# Mutational analysis of a minibinder against a pentapeptide repeat protein

Target, a pentapeptide repeat-containing protein from Lentisphaerota (possibly a single domain): MKTLTLIILLSFFAMQIYAYKEADLLRLLDTGSCPLGDLSGVDLSFRNLDGANLGMAHLEGANLTGASLRAVNLSMAYLEGANLSRSDLRDSNLRKVNFSDADLFLANLEGSNVEGAVFYNARNVNFNGTRGAVFWEIDYPEKE

Starting minibinder, 68 residues: MKEKVLKAAKELLTPEQYEFFKKRLNLIKEGDIEEFLDLYKEMILEIAPEEEKESIKESLDKIKEVLN

Predicted structure:
Amino acid sequence: MKTLTLIILLSFFAMQIYAYKEADLLRLLDTGSCPLGDLSGVDLSFRNLDGANLGMAHLEGANLTGASLRAVNLSMAYLEGANLSRSDLRDSNLRKVNFSDADLFLANLEGSNVEGAVFYNARNVNFNGTRGAVFWEIDYPEKE
Amino acid sequence: MKEKVLKAAKELLTPEQYEFFKKRLNLIKEGDIEEFLDLYKEMILEIAPEEEKESIKESLDKIKEVLN
């Protein structure tokens, strides 16, 4: 039987942070943080991730529907194509996040910093109460 | 500038560390490289194996000096 050999190999792989998407999801769920993690396509719907450190994480295509993401660090994270509908992102660091093609229907961004974030083809974005939104492609400056 | 950063990283990081770093740097626009290096250092030190943390920290500090 090669069960011990398999257990040893899985233990080495689970301890290596450089290689494993499944280990990244487990780290997020166990510790509440997963910076630099590969979480693409994962289902995090309706989870409470308040205060999580997800800086530079890959969340492309992730399901974050209804997730609580208050006061999270998502700086420079990749959320292309993610479903953030009905999520709570209040007071979060969203600097330079890639929201391209993301669904933000009824997402709450109040108090968040979106400076440098990309919203190409993002749907239903509500910028009320955000900081750092830049509308420089519009001919008129934003009022103070 | 990305080329200079990658050259320094290849010299200063282990092969495993370099590939992890390179994969992420390759996604970054030229204008964001300094912020990337600062944030990457902060993030990697949180998750790297304890025995690697001091070496990684020193190497990343040296890599950032390329931007002078």

The site is formed mostly by target loops. Nonpolar P35, L36, M56, M76 and Y78 are flanked by charged residues, including R27, R95 and K96. The binder initially meets this surface mainly through its second and third helices.

All structures and binding effects are computed and would need testing by experiment. Each design is made from, and compared with, the baseline, meaning the best design so far.

## 1. R24E

R24E, in binder helix 2, is predicted to be beneficial. The arginine hydrogen-bonds to the backbone of target L36, whereas the glutamate lies against L36 and H58 and hydrogen-bonds to H58. The shorter, acidic side chain appears to be a better partner for this histidine. This design becomes the baseline.

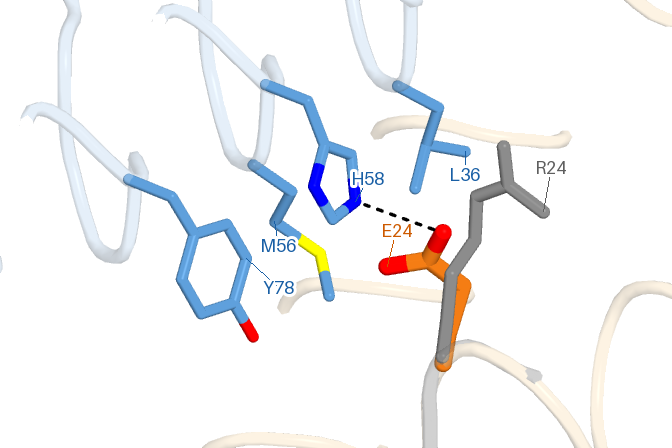
R24E near target L36, M56, H58 and Y78, with the old side chain in gray, the new one in orange and target residues in blue. Dashes in these pictures mark polar contacts in a single prediction; the text counts only contacts that most of the models share.

## 2. I47F

With I47F, in helix 3, predicted binding is greatly reduced. The isoleucine rests on target P35, while the phenylalanine leaves the proline and meets R27. A rigid aromatic ring may fit poorly here, and the baseline is kept.

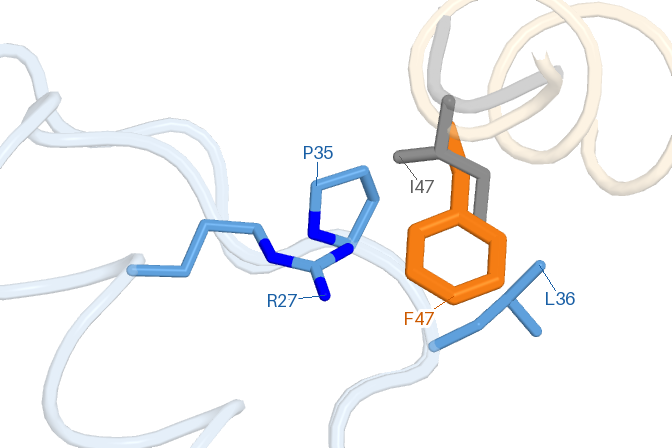
I47F with target R27, P35 and L36.

## 3. L27R and I47F

Combining L27R with I47F sends computed binding sharply down, and the binder cannot be placed reliably. In the baseline, L27 of helix 2 touches target Y78 and I47 touches P35. Because I47F alone is already very costly, the effect of L27R is unresolved. Neither mutation is retained.

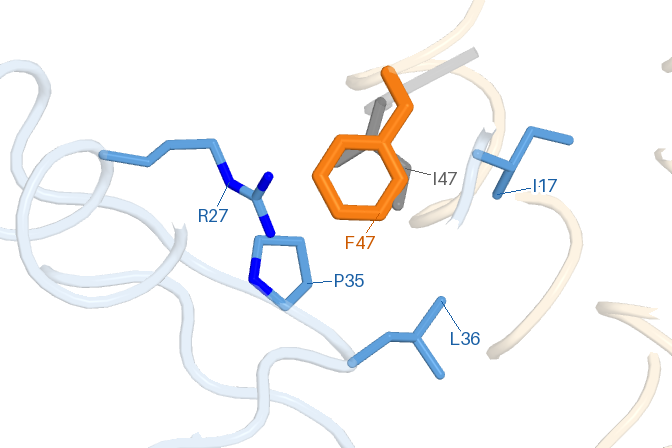
I47F, one of the two mutations, with target I17, R27, P35 and L36.

## 4. E42I and I47R

E42I and I47R, both in helix 3, together improve predicted binding. E42 has no stable target contact, but I42 offers a nonpolar surface to target P35. R47 gives up that proline and forms a salt bridge with target D24, while lying against the like-charged R27.

The binder also shifts. Its I28 gains contact with target M56 and its D32 with M76, and its E35 gains a hydrogen bond to S75. E35 loses its contact and salt bridge with target K96, and binder L39 leaves S75. The gain cannot be assigned to either mutation alone, and both enter the baseline.

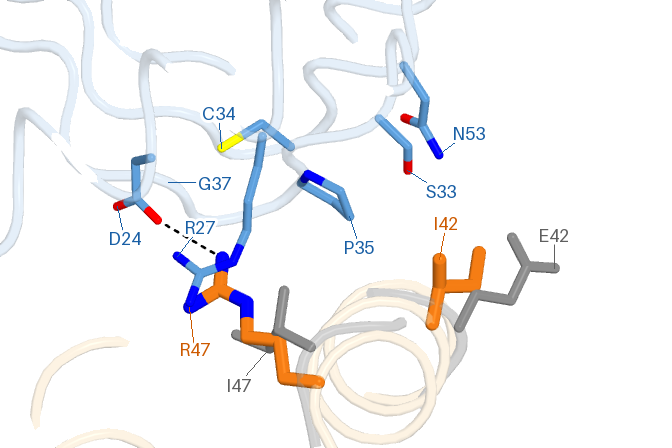
I47R and E42I with target D24, R27, S33, C34, P35, G37 and N53, the old binder superposed on the new pose.

## 5. E24K

E24K is predicted to be strongly deleterious. The lysine forms a salt bridge with target D24 and a hydrogen bond to the L36 backbone, but abandons H58. Binder F20, L27 and E35 also lose their links to target L36, Y78 and S75, respectively. The new salt bridge apparently cannot offset these losses, so E24 stays.

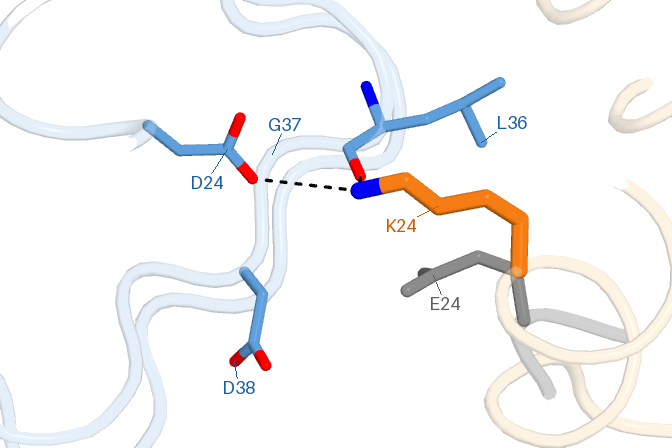
E24K with target D24, L36, G37 and D38, the old binder superposed on the new pose.

## 6. E24H

Computed binding also falls steeply with E24H. The histidine still touches target L36 but no longer contacts or hydrogen-bonds to H58. Binder F20 and F36 lose L36, and L27 loses Y78, suggesting that the glutamate helps seat the surrounding nonpolar residues. The mutation is discarded.

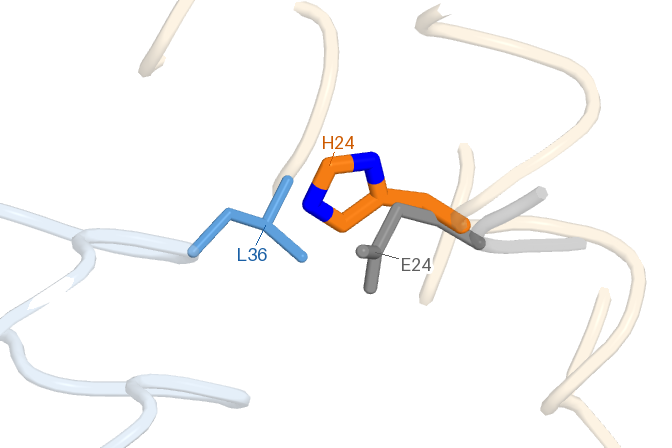
E24H with target L36, the old binder superposed on the new pose.

## 7. E24M

For E24M, predicted binding is much reduced and the modelled placement is uncertain. Methionine is roughly as long as glutamate but lacks the carboxylate that bonds to target H58, so size alone seems insufficient. The baseline keeps E24.

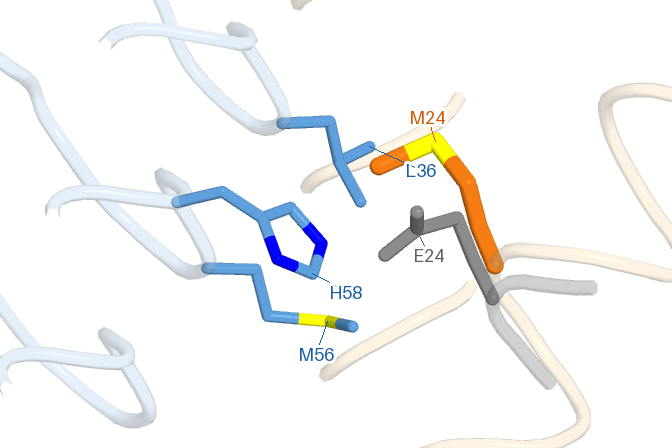
E24M with target L36, M56 and H58, the variant superposed on the baseline pose.

## 8. D32M

D32M, in helix 3, causes a large drop in computed binding. Methionine preserves the contacts with target M76 and K96 but cannot form the aspartate's salt bridge with K96. Binder L27 also loses target Y78. The missing charge is a likely cause, and D32 is retained.

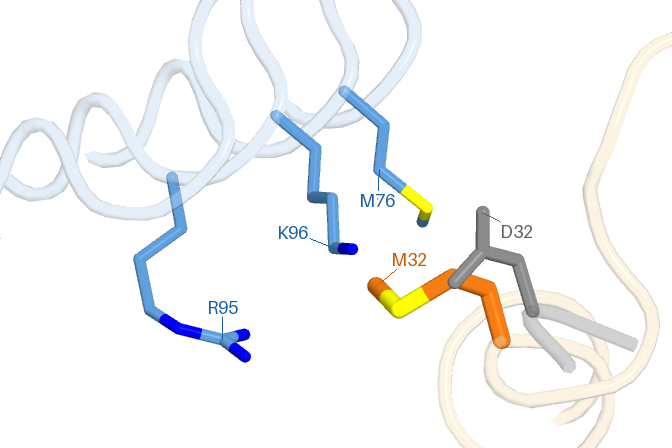
D32M with target M76, R95 and K96.

## 9. E24T

E24T is predicted to be highly deleterious and yields no dependable binding arrangement. Threonine can hydrogen-bond, but it is uncharged and probably too short to reach target H58 as glutamate does. It is not adopted.

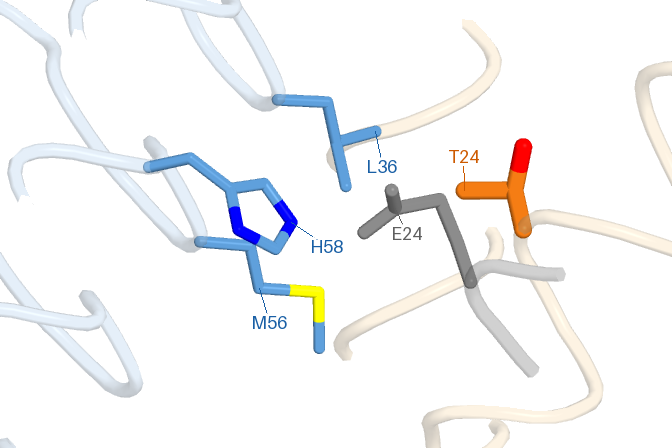
E24T with target L36, M56 and H58.

## 10. K29R and E46S

With K29R and E46S together, computed binding goes down substantially. Binder K29, in a loop, has no lasting target contact, whereas R29 brings its positive charge close to target K96. In helix 3, S46 loses the hydrogen bond that E46 makes to target S33, although binder M43 gains contact with P35. Repulsion, the lost bond or both may be responsible, and the pair is dropped.

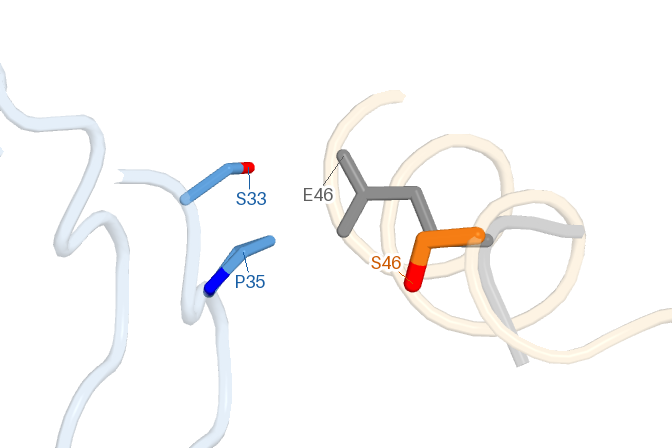
E46S, one of the two mutations, with target S33 and P35.

## 11. M43F

Predicted binding is improved by M43F, in helix 3. Both side chains contact target L36, and binder E46 gains a contact with target R27. The flat, less flexible ring may cover the leucine more effectively, although the contacts alone do not establish this. F43 joins the baseline.

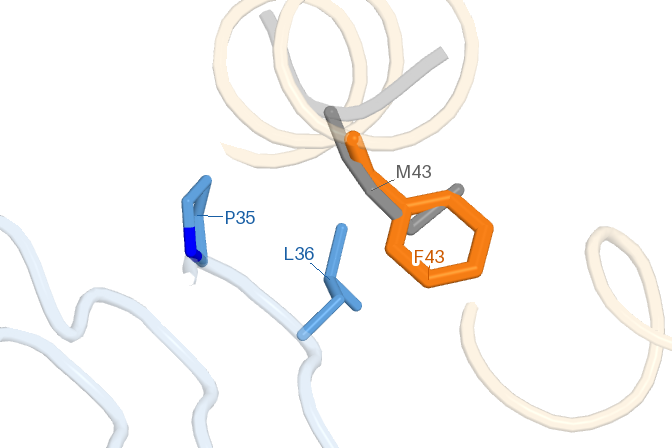
M43F with target P35 and L36.

## 12. F43W

F43W reduces predicted binding. Tryptophan touches target L36 just as phenylalanine does, so the contacts do not explain the difference. The larger ring system may exceed the available space, and F43 is kept.

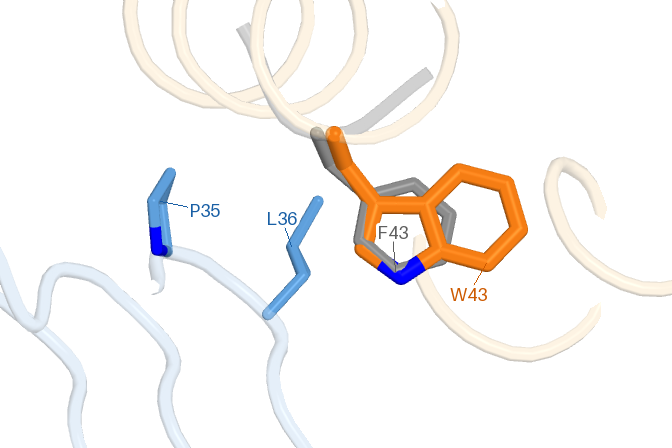
F43W with target P35 and L36.

## 13. D32L

D32L lowers computed binding by a wide margin. Leucine resembles aspartate in shape and still meets target M76 and K96, but the salt bridge is gone. Together with D32M, this points to a need for negative charge beside K96. The baseline is unchanged.

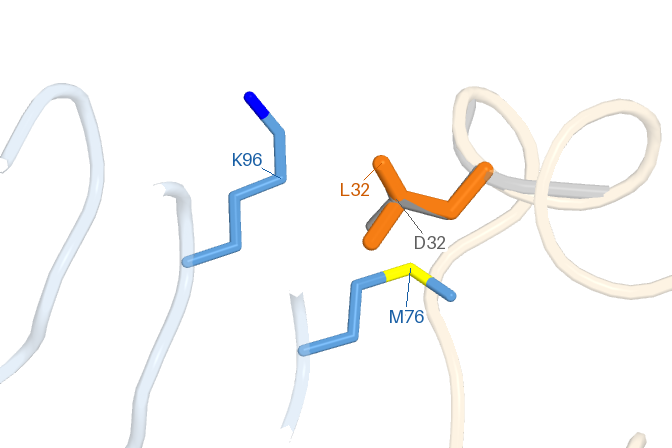
D32L with target M76 and K96, the old binder superposed on the new pose.

## 14. E35W and Y40K

The helix 3 pair E35W and Y40K is predicted to be severely deleterious, leaving the binder's position in doubt. In the baseline, E35 touches target M76, hydrogen-bonds to S75 and forms a salt bridge with R95, while Y40 lies against L36. The mutations remove an acid from a polar patch and put a charge beside a nonpolar one. Either could be damaging, and neither is kept.

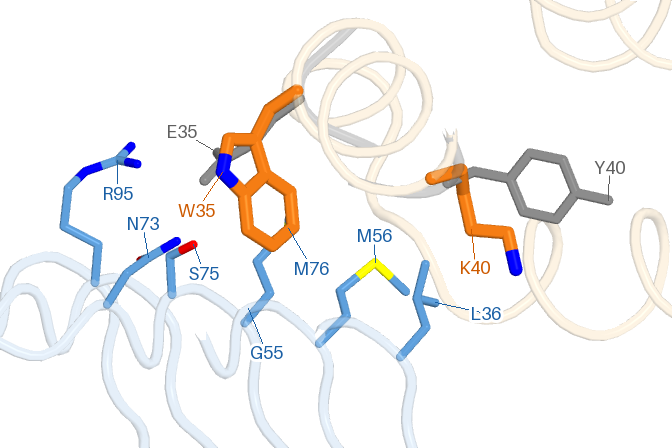
E35W and Y40K with target L36, G55, M56, N73, S75, M76 and R95, the variant superposed on the baseline pose.

## 15. D61E

D61E, in helix 4, is predicted to be essentially neutral. Neither side chain makes a persistent target contact, and the charge is conserved. The baseline retains D61.

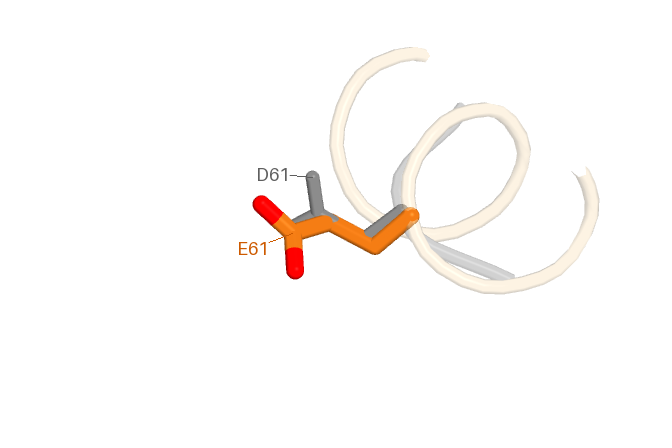
D61E, with no target residue near enough to be drawn.

## 16. E35A and R47E

Predicted binding is greatly reduced by E35A with R47E, and no trustworthy pose emerges. Alanine cannot reproduce the bonds from binder E35 to target S75 and R95. Glutamate at position 47 would face target D24 with a like charge, replacing a salt bridge. The two effects cannot be separated, and both mutations are discarded.

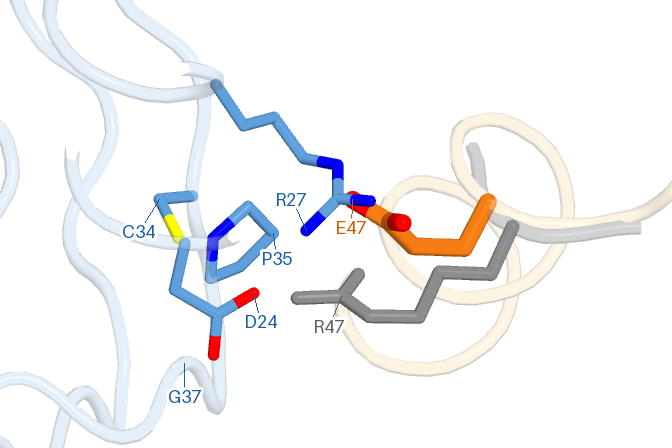
R47E, one of the two mutations, with target D24, R27, C34, P35 and G37, the variant superposed on the baseline pose.

## 17. F20M

With F20M, in helix 2, computed binding drops markedly. The phenylalanine rests against target L36, whereas methionine makes no consistent contact. Binder Y40 also loses L36, and E24 loses its hydrogen bond to target H58. The ring probably supports this whole cluster, and F20 is retained.

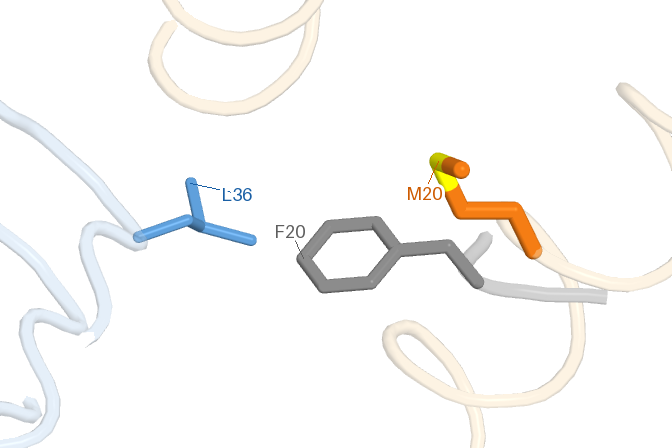
F20M with target L36.

## Best design

Design 11 is the best overall and carries R24E, E42I, M43F and I47R. Its predicted binding is greatly improved over the start, and its interface is modelled with confidence.

Final sequence: MKEKVLKAAKELLTPEQYEFFKKELNLIKEGDIEEFLDLYKIFILERAPEEEKESIKESLDKIKEVLN

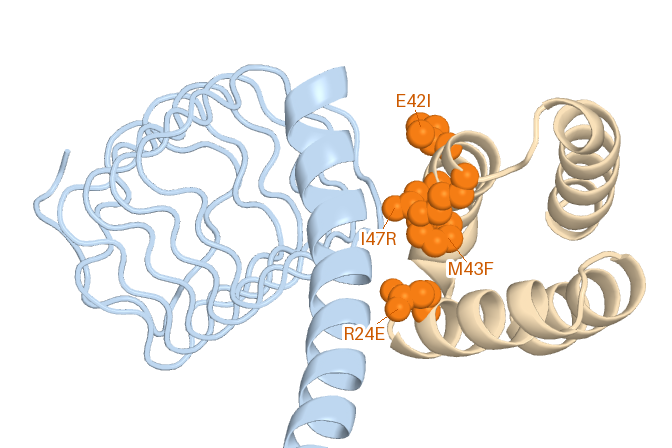
The final complex, with the target in pale blue, the binder in pale orange and side chains that differ from the start as orange spheres.

## What the target favors

The predictions favor a nonpolar core centred on target L36, surrounded by binder F20, F36, Y40 and F43. Phenylalanine is preferred to methionine at positions 20 and 43, and to tryptophan at 43. Binder L39 and I42 cover target P35, I28, F36 and L39 meet M56, and L27 meets Y78, although these contacts are not tested individually.

Around this core, the predictions favor matched polar side chains. The clearest cases are glutamate at binder position 24, for target H58, and aspartate at 32, for K96. Binder E35 pairs with target S75 and R95, E46 with S33, and R47 with D24, but the evidence for these comes from double mutations.

The changes to avoid are basic, nonpolar or short replacements for binder E24, nonpolar replacements for D32, and phenylalanine at position 47. Extra positive charge near target K96 and an acid facing target D24 are also suspect, though neither is tested alone.